# Designing an antibody against a type II PCP domain

An exposed phenylalanine marks this site on the target, a type II PCP domain protein from Actinomycetes. Its ring sits on a helix, right beside a glutamate. The binder is an antibody Fv with a heavy chain (HC) and a light chain (LC). All structures and outcomes here are computed, so read every effect on binding as a prediction.

Target sequence: MPERDSHDSSTALIEKRVAEIWQDVLGMPDGTCDGTFFQLRGQSISAVRITGRIEDDLGIVVDVGVLFEDPDLAAFTREVLAARGAEGVAAGAGD

Starting antibody: VH: QVQLVQSGAEVKKPGASVKVSCKASGYTFTSHLINWVRQAPGQGLEWMGWIAPRKGTTDYAQKVQGRVTMTADTSTSTAYMDLRSLRSDDTAVYYCARMDSRGGVYGLAVWGQGTTVTVSS VL: DIVMTQTPLSLSVTPGQPASISCKSSQSLEDSEGDALLYWYLQKPGQPPQLLIYEVSNLASGVPDRFSGSGSGTDFTLKISRVEAEDVGIYYCMQLANFPFTFGQGTKVEIK

The two are predicted to dock like this:
């Protein structure tokens, strides 16, 4: 996780919002959300809620299959950032 | 137009293998799961598994675990389902279906035309 | 595995009459927000399944408004207000809430 002075404020916002959504959907009653999607009791409906809220809040389309690959939060956040980057690149290229 | 076009009918003997293809078009292939569903003659629909084409991650139904391999070729936008050690009760129409990427809301809305696999001695 | 149970398994309906199909799941399909991943498909003779209703009650594109879905928790219903000839086929409910994804047994609808 980069901690550079030039850290993109858009990136930081995305990271924060993704973590909030992850915790809201997958978090334990004590607020812990360490672990992978399935370790945190993730199910197909959890994945739909997470990706739907990301699209609603951030405008980033993330396939539910990313979550079925059983990431932890850090890995999932990287996939969300990559999906945003692909949107910028996709203006001239495909997937 | 999102489309899934499957390979043609197959006739196999018990113990053989079959590999069904599912060519996708009209969307970004690596952004959606491909599910495989089969239907034995006169029977209902049975989910077999899915593949996430980007990394090749799969999950298989317990009933076919150990006999099935699902793969994807991103250069040709084609998913494959390979079923080995065929038995007569594997006779079915095999469908591929795309998972909706928009939060999964529409589920399995796009289906291939089906591939009939007949296993008989 | 979530078991999906449809009743009846077969309907023979006079044209223009209503039809109703029940789908019951062995456990709740809802999350804490009330969203349920319950879907209805029609498989017409010789065709792949086609989506009719997504997330319990929403009509898929191009589906006539004589179809409706309702229900919550473990109990769901598909209704056809006036059955027409093109509605003949096998209707399936499906859940996408938990792995493995499962279908009901199907309900065959025929015109008599």
């Amino acid at each position: 996780m980069p901690e550079r002075d030039s850290h993109d404020s858009s990136t930081a916002l995305i990271e924060k919002r993704v973590a909030e959504i992850w915790q809201d959907v997958l978090g334990m009653p004590d607020g812990t959300c360490d672990g992978t999607f399935f370790q945190l009791r993730g199910q197909s409906i959890s994945a739909v809620r997470i990706t739907g809220r990301i699209e609603d809040d951030l405008g980033i389309v993330v396939d539910v299959g990313v979550l079925f690959e059983d990431p932890d939060l850090a890995a999932f956040t990287r996939e969300v950032l990559a999906a945003r980057g692909a949107e910028g690149v996709a203006a001239g290229a495909g997937d | 137009q999102v489309q899934l076009v499957q390979s043609g009918a197959e006739v196999k003997k018990p113990g053989a293998s079959v590999k069904v293809s599912c060519k996708a078009s009209g969307y970004t292939f690596t952004s959606h799961l491909i599910n495989w569903v089969r239907q034995a003659p006169g029977q209902g629909l049975e989910w077999m598994g899915w593949i996430a084409p980007r990394k090749g991650t799969t999950d298989y139904a317990q009933k076919v675990q150990g006999r099935v391999t699902m793969t994807a070729d991103t250069s040709t936008s084609t998913a494959y389902m390979d079923l080995r050690s065929l038995r007569s009760d594997d006779t079915a129409v095999y469908y591929c279906a795309r998972m909706d990427s928009r939060g999964g809301v529409y589920g399995l809305a796009v289906w291939g035309q089906g591939t009939t696999v007949t296993v008989s001695s | 595995d979530i078991v999906m149970t449809q009743t009846p398994l077969s309907l023979s309906v006079t044209p223009g009459q209503p039809a109703s199909i029940s789908c019951k799941s062995s456990q709740s399909l809802e999350d804490s927000e009330g969203d349920a991943l319950l879907y209805w498909y029609l498989q017409k003779p010789g065709q792949p399944p086609q989506l009719l209703i997504y997330e319990v009650s929403n009509l898929a594109s191009g589906v006539p408004d004589r179809f409706s879905g309702s229900g919550s928790g473990t109990d769901f219903t598909l209704k056809i207000s006036r059955v027409e000839a093109e509605d003949v086929g096998i209707y399936y409910c499906m859940q996408l809430a938990n792995f493995p994804f499962t279908f009901g047994q199907g309900t065959k609808v025929e015109i008599k």

Numbering is sequential along each chain, not by an antibody scheme. Antibody residues carry HC or LC, and unprefixed residues belong to the target. At the start, the HC loops cover Phe68 and Glu69, while the LC loops meet the stretch from Gln43 to Arg49. Each round makes its swaps on the working design, meaning the best so far.

## Round 1: HC Leu33

The first swap is phenylalanine in place of HC Leu33, a CDR-H1 residue resting against Gly65 and Phe68. Predicted affinity is far lower. The model finds no reliable pose, but a plausible reading is that the larger ring crowds Phe68. Leucine stays.

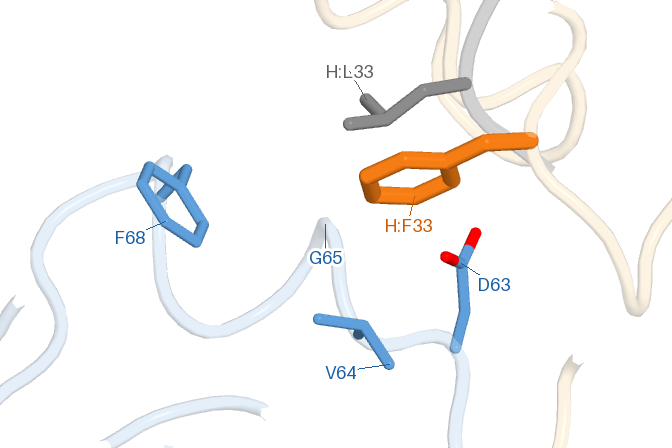
Phenylalanine in place of HC Leu33 near Gly65 and Phe68, with the old side chain gray, the new one orange and target residues blue. The close-ups each come from a single predicted structure, whose polar contacts are dashed; the text goes by what most predictions agree on, which may be fewer bonds.

## Round 2: LC Leu37

Asparagine goes in place of LC Leu37, which sits in CDR-L1 against Ile45 and Val48. The swap is expected to hurt and is dropped. No dependable pose emerges, though a polar amide is probably a poor partner for these aliphatic side chains.

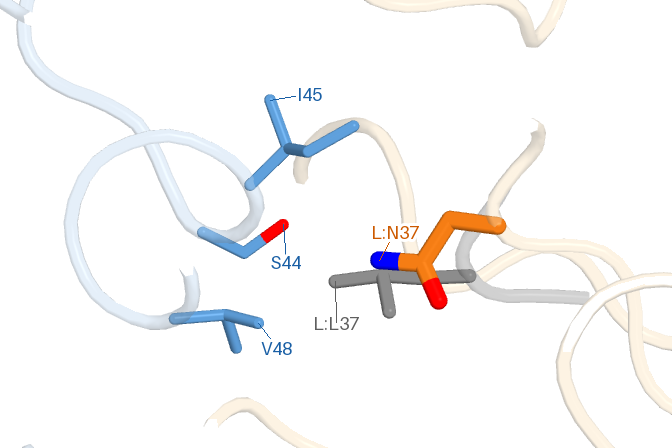
Asparagine in place of LC Leu37, beside Ser44, Ile45 and Val48.

## Round 3: HC Pro53 and HC Val105

Isoleucine goes in place of both HC Pro53 in CDR-H2 and HC Val105 in CDR-H3, neither of which steadily touches the target. The result is a better predicted binder and becomes the working design. Neither isoleucine makes a steady contact, and HC Arg102 loses its salt bridge to Glu55, so the contacts don't explain the gain.

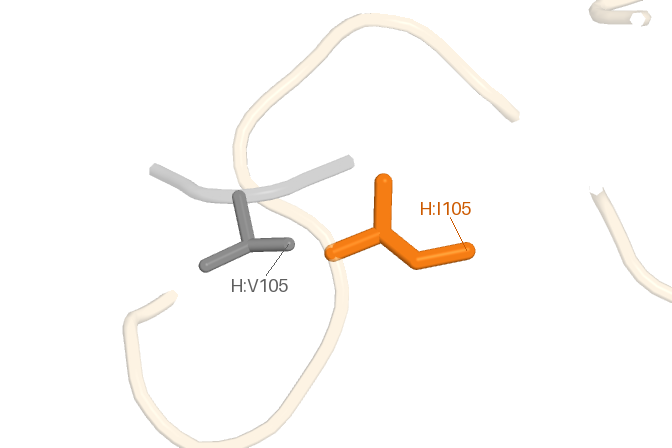
Isoleucine in place of HC Val105, with no target residue near enough to draw.

## Round 4: HC Lys55

Next comes threonine in place of HC Lys55, a CDR-H2 residue lying against Glu69. By the model, this variant is much less likely to bind, so lysine remains. The complex cannot be placed with confidence. Threonine may lack both the reach and the positive charge that suit this acidic surface.

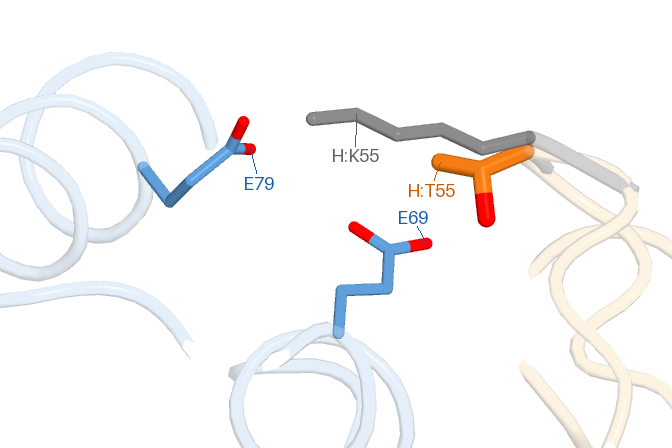
Threonine in place of HC Lys55, overlaid on the earlier pose near Glu69 and Glu79.

## Round 5: HC Thr30 and LC Leu96

This round pairs asparagine in place of HC Thr30 (CDR-H1, no steady contact) with serine in place of LC Leu96 (CDR-L3), whose backbone hydrogen-bonds to Ser44. The pair is predicted to impair binding and is set aside.

The new serine keeps that bond, the asparagine stays clear of the target, and HC Ser101 gains contact with Asp63. However, LC Ala97 loses its backbone bond to Ser44. The leucine may help shape CDR-L3, but the swaps can't be separated.

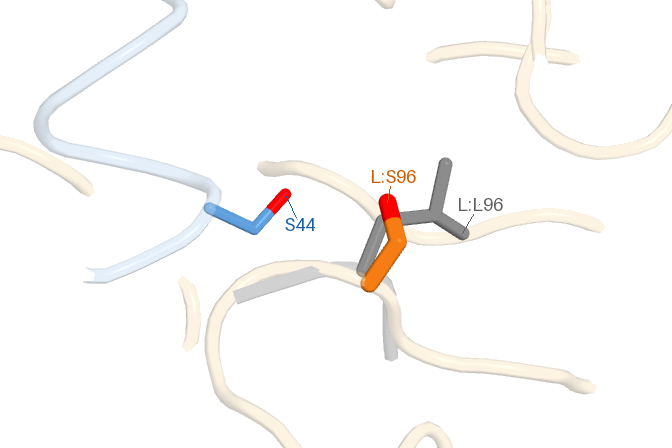
Serine in place of LC Leu96, next to Ser44.

## Round 6: HC Arg54

Valine goes in place of HC Arg54, which reaches from CDR-H2 to form a salt bridge with Glu79. This gives a poorer predicted binder, and arginine is retained. The antibody adopts a different pose, with the valine against Asp63, suggesting that the charge pair helps orient the loop.

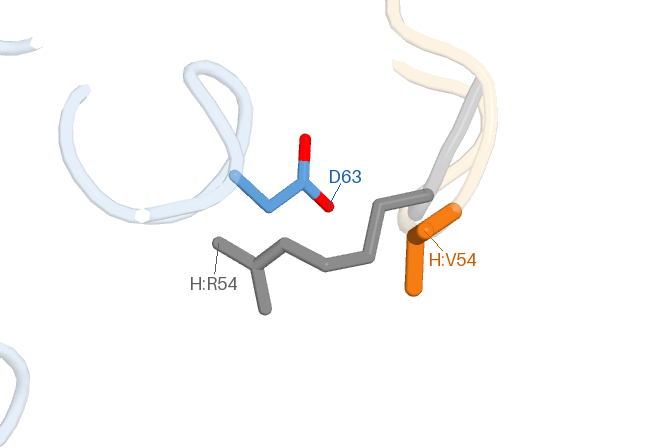
Valine in place of HC Arg54 near Asp63, with the old binder overlaid on the new pose.

## Round 7: HC Arg54 and HC Lys55

The swaps are isoleucine in place of HC Arg54, the partner of Glu79, and arginine in place of HC Lys55, which touches Glu69. Predicted affinity is lower, and neither is kept.

In a shifted pose, both new residues touch Asp63, and HC Arg55 forms salt bridges with Asp63, Glu69 and Glu79. Meanwhile LC Ala97 loses its backbone bonds to Ser44 and Ile45, and LC Asn98 leaves Gln43. The new charge pairs may come at the light chain's expense.

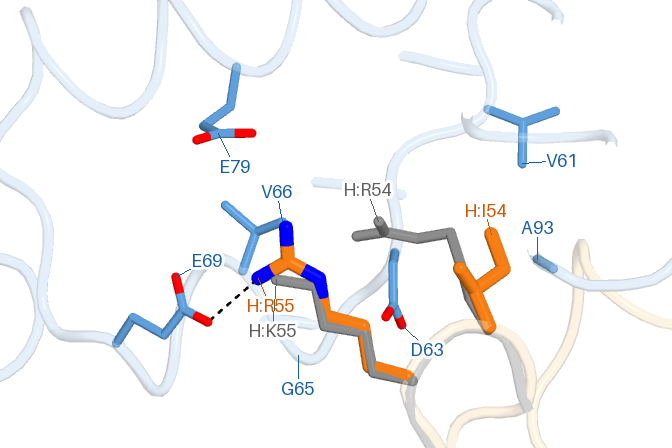
Isoleucine in place of HC Arg54 and arginine in place of HC Lys55 near Asp63, Glu69 and Glu79, with the old binder overlaid on the new pose.

## Round 8: HC Lys55 and LC Leu37

Aspartate goes in place of HC Lys55, beside Glu69, and phenylalanine in place of LC Leu37, against Ile45 and Val48. Together they are expected to hurt badly and are discarded. There is no trustworthy pose to inspect. The aspartate could be repelled by the target's glutamates, the ring could be too bulky, or both.

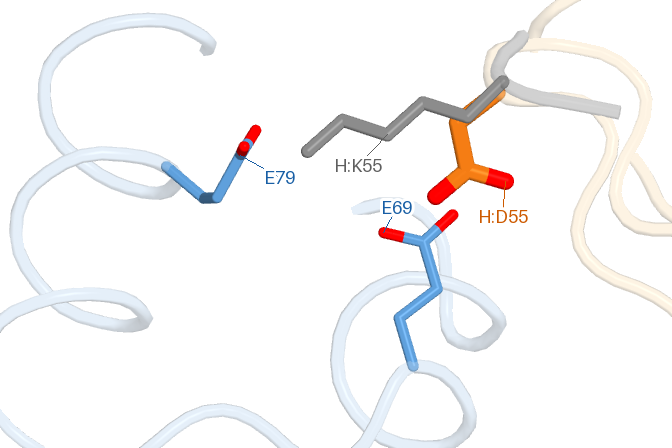
Aspartate in place of HC Lys55, overlaid on the earlier pose near Glu69 and Glu79.

## Round 9: HC Gly103 and LC Leu37

Lysine in place of HC Gly103 (CDR-H3, no steady contact) accompanies aspartate in place of LC Leu37, the neighbor of Ile45 and Val48. The model makes binding far less likely, so the working design stands. The pose is unresolved. Burying a charge against hydrophobic residues is probably costly, and CDR-H3 may also need glycine's small size.

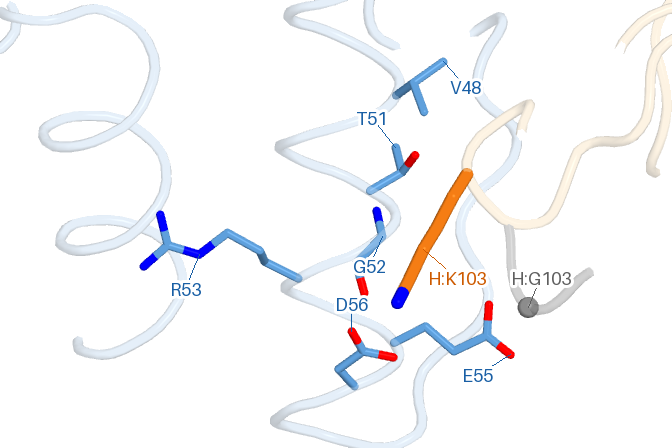
Lysine in place of HC Gly103, overlaid on the earlier pose near Gly52, Glu55 and Asp56.

## Round 10: HC Arg102 and LC Asp31

Serine goes in place of HC Arg102 in CDR-H3, now without a steady partner, and glutamate in place of LC Asp31, which touches Ile45 from CDR-L1. The variant is a much poorer predicted binder and is dropped. With no convincing pose, the cause stays open. Glutamate keeps the charge, so its extra length or the missing arginine could be responsible.

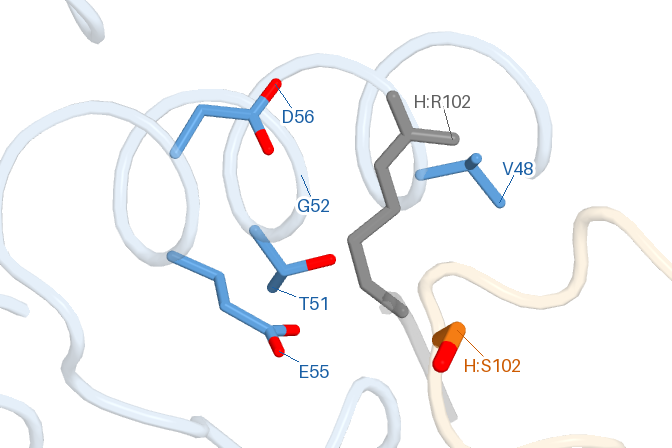
Serine in place of HC Arg102, overlaid on the earlier pose near Thr51, Glu55 and Asp56.

## Round 11: HC Thr57 and HC Tyr106

This round puts glutamate in place of HC Thr57 (CDR-H2) and threonine in place of HC Tyr106 (CDR-H3). The original threonine touches Glu69, while the tyrosine hydrogen-bonds to Ser44 and lies against Val48 and Val64. Predicted affinity is much lower, and both swaps are rejected. The model settles on no clear pose. Repulsion from Glu69 is plausible, and losing the ring may contribute.

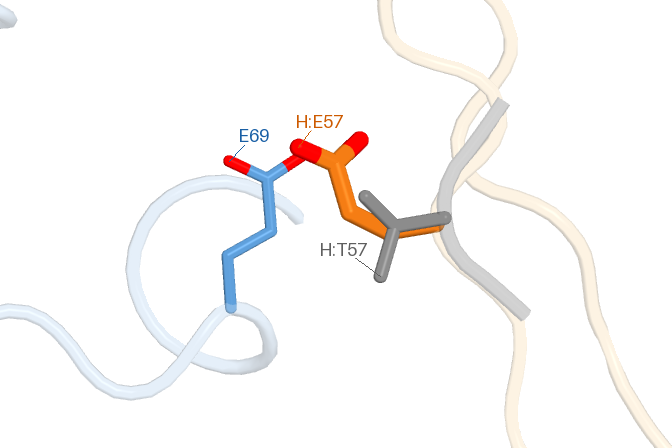
Glutamate in place of HC Thr57, overlaid on the earlier pose near Glu69.

## Round 12: HC Tyr106

The only swap is histidine in place of HC Tyr106, which meets Ser44, Val48 and Val64. It is predicted to improve binding and is carried forward.

The histidine makes no steady contact, though HC Ile105 now touches Ser44. LC Glu33 loses its salt bridge to Arg49 and ends up near the like-charged Asp56. These contacts don't account for the gain, although a smaller ring might let CDR-H3 settle more comfortably.

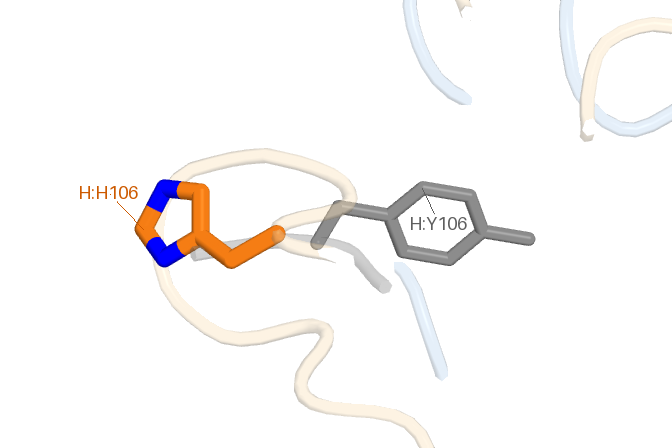
Histidine in place of HC Tyr106, with the old binder overlaid on the new pose and no target residue near enough to draw.

## Round 13: HC Leu33 and HC Arg102

Glutamine goes in place of HC Leu33, on Phe68, and lysine in place of HC Arg102, which grazes Asp63. The pair is expected to hurt greatly and is not kept. Both new residues have the same partners as before, but the pose shifts: HC Arg54 loses Glu69 and Glu79, and HC Lys55 leaves Glu69. A polar group against Phe68 may unsettle the heavy chain, though the lysine could share the blame.

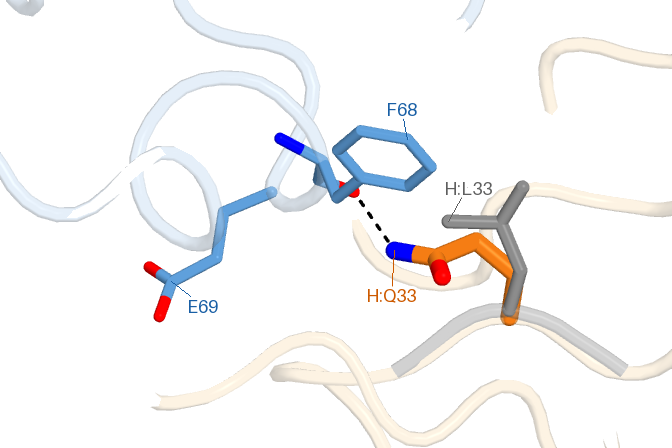
Glutamine in place of HC Leu33 near Phe68 and Glu69, with the old binder overlaid on the new pose.

## Round 14: LC Leu29 and LC Glu30

In CDR-L1, tyrosine goes in place of LC Leu29 and phenylalanine in place of LC Glu30. Both old residues only brush Ile45. Predicted affinity is higher, and the pair joins the working design.

The tyrosine still just brushes Ile45, and the phenylalanine has no steady contact. Elsewhere, LC Asp31 trades Ile45 for a salt bridge with Arg49, and LC Glu33 moves away from Asp56. LC Phe99 and LC Phe101 meet Ser44 as HC Ile105 leaves it. The benefit seems indirect, perhaps from a loop whose charges are better placed.

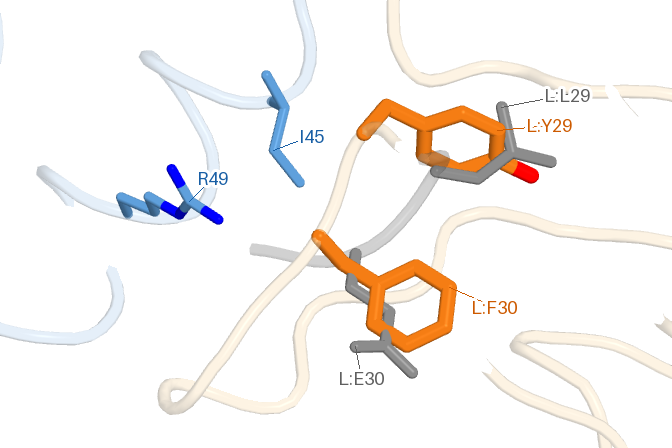
Tyrosine in place of LC Leu29 and phenylalanine in place of LC Glu30, near Ile45 and Arg49.

## Round 15: HC Arg54

Proline goes in place of HC Arg54, which now forms salt bridges with Glu69 and Glu79. The variant is less likely to bind, by the model, so arginine stays. Proline scarcely reaches Glu69, and a new contact between HC Ala52 and Phe68 apparently cannot make up for the lost charge pairing.

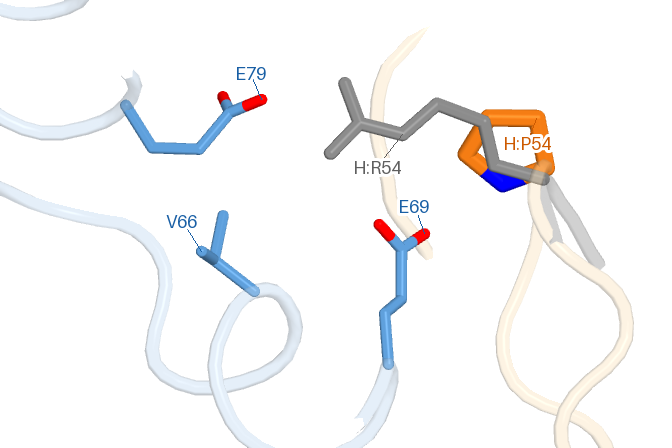
Proline in place of HC Arg54, near Val66, Glu69 and Glu79.

## Round 16: LC Leu96

Here it is arginine in place of LC Leu96, whose backbone bonds to Ser44. This is predicted to impair binding severely, and leucine remains. Arginine keeps the backbone bond and also hydrogen-bonds to Ser44 through its side chain, while LC Ala97 settles against Ile45. But HC Ser101 loses its bond to Asp63, and HC Ile105 leaves Val48 and Val64. The long, charged side chain probably displaces CDR-H3.

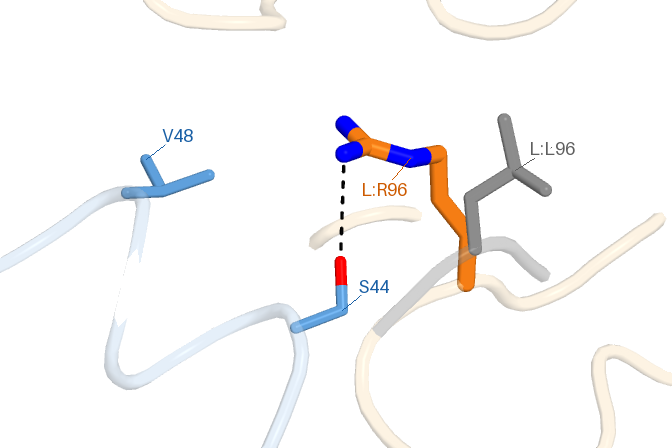
Arginine in place of LC Leu96, near Ser44 and Val48.

## Round 17: HC His32

Arginine goes in place of HC His32, a CDR-H1 residue with no steady target contact. The result is a poorer predicted binder and is set aside. The arginine forms a salt bridge with Asp63, HC Ala52 touches Glu69, and HC Lys55 bonds to the Glu69 backbone. These added contacts leave the decline unexplained.

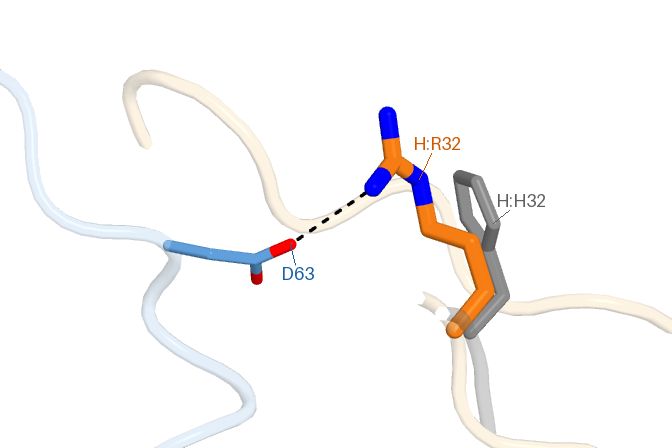
Arginine in place of HC His32, beside Asp63.

## Round 18: HC Ser31 and HC Leu33

In CDR-H1, histidine goes in place of HC Ser31, which skims Asp63, and glutamine in place of HC Leu33, on Phe68. Predicted affinity is far lower, and neither swap is kept.

The histidine grazes Glu69, and the glutamine touches Phe68 and bonds to its backbone. The pose shifts, bringing HC Ala52 and HC Thr57 onto Phe38, with the threonine also bonding to Asp70. HC Arg54 loses Glu79, HC Lys55 loses Glu69, and HC Ser101 loses its bond to Asp63. The resemblance to round 13 points toward glutamine, though it is never tested alone.

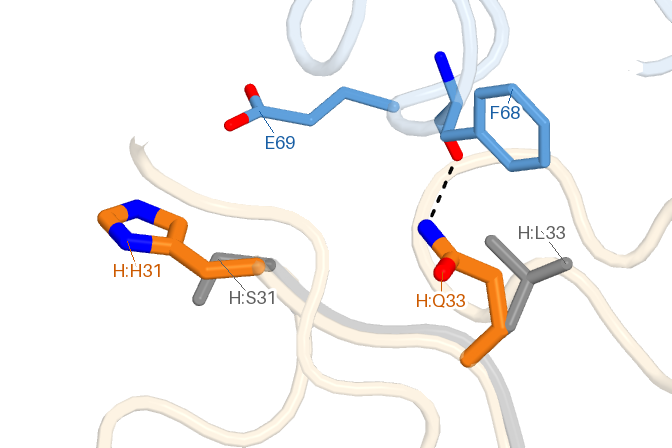
Histidine in place of HC Ser31 and glutamine in place of HC Leu33 near Phe68 and Glu69, with the old binder overlaid on the new pose.

## The resulting design

The best design comes from round 14 and carries HC Ile53, HC Ile105, HC His106, LC Tyr29 and LC Phe30. It is a far better predicted binder than the start, with moderate confidence in its modeled interface.

Final sequence: VH: QVQLVQSGAEVKKPGASVKVSCKASGYTFTSHLINWVRQAPGQGLEWMGWIAIRKGTTDYAQKVQGRVTMTADTSTSTAYMDLRSLRSDDTAVYYCARMDSRGGIHGLAVWGQGTTVTVSS VL: DIVMTQTPLSLSVTPGQPASISCKSSQSYFDSEGDALLYWYLQKPGQPPQLLIYEVSNLASGVPDRFSGSGSGTDFTLKISRVEAEDVGIYYCMQLANFPFTFGQGTKVEIK

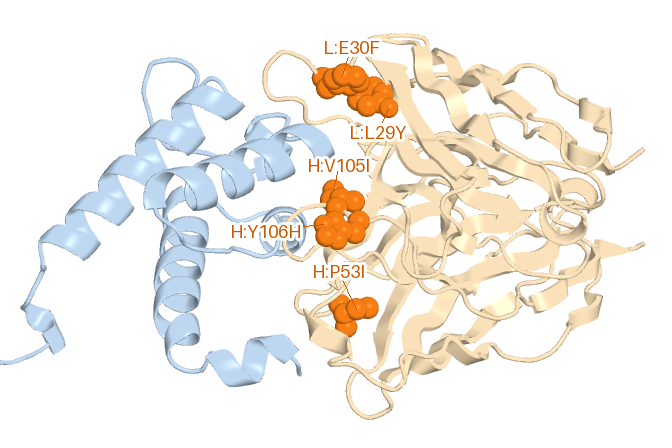
The final complex, with the target pale blue, the binder pale orange and side chains that differ from the start as orange spheres.

## What this target wants

The predictions favor hydrophobic side chains around Phe68, supplied by HC Leu33, HC Trp50, HC Met99 and LC Phe99. Nearby, LC Leu37 covers Ile45 and Val48, and HC Ile105 covers Val48 and Val64. Leucine looks well suited at HC 33 and LC 37, since every variant with an aromatic or polar replacement fares worse, although several also carry another swap.

Facing Glu69 and Glu79, the model prefers long, positive side chains at HC Arg54 and HC Lys55, alongside a neutral HC Thr57. Across the site, LC Asp31 offers a short acid to Arg49. Loop shape also appears to matter, because the backbones of LC Leu96 and LC Ala97 hold the Ser44 and Ile45 segment, while HC Ser101 hydrogen-bonds to Asp63 and Val64.

The predictions argue against acids facing the glutamates, against serine or arginine at LC 96, and against new polar contacts that displace existing ones. They favor keeping the central contacts and adjusting nearby loop positions, where a new side chain can help with little or no direct contact.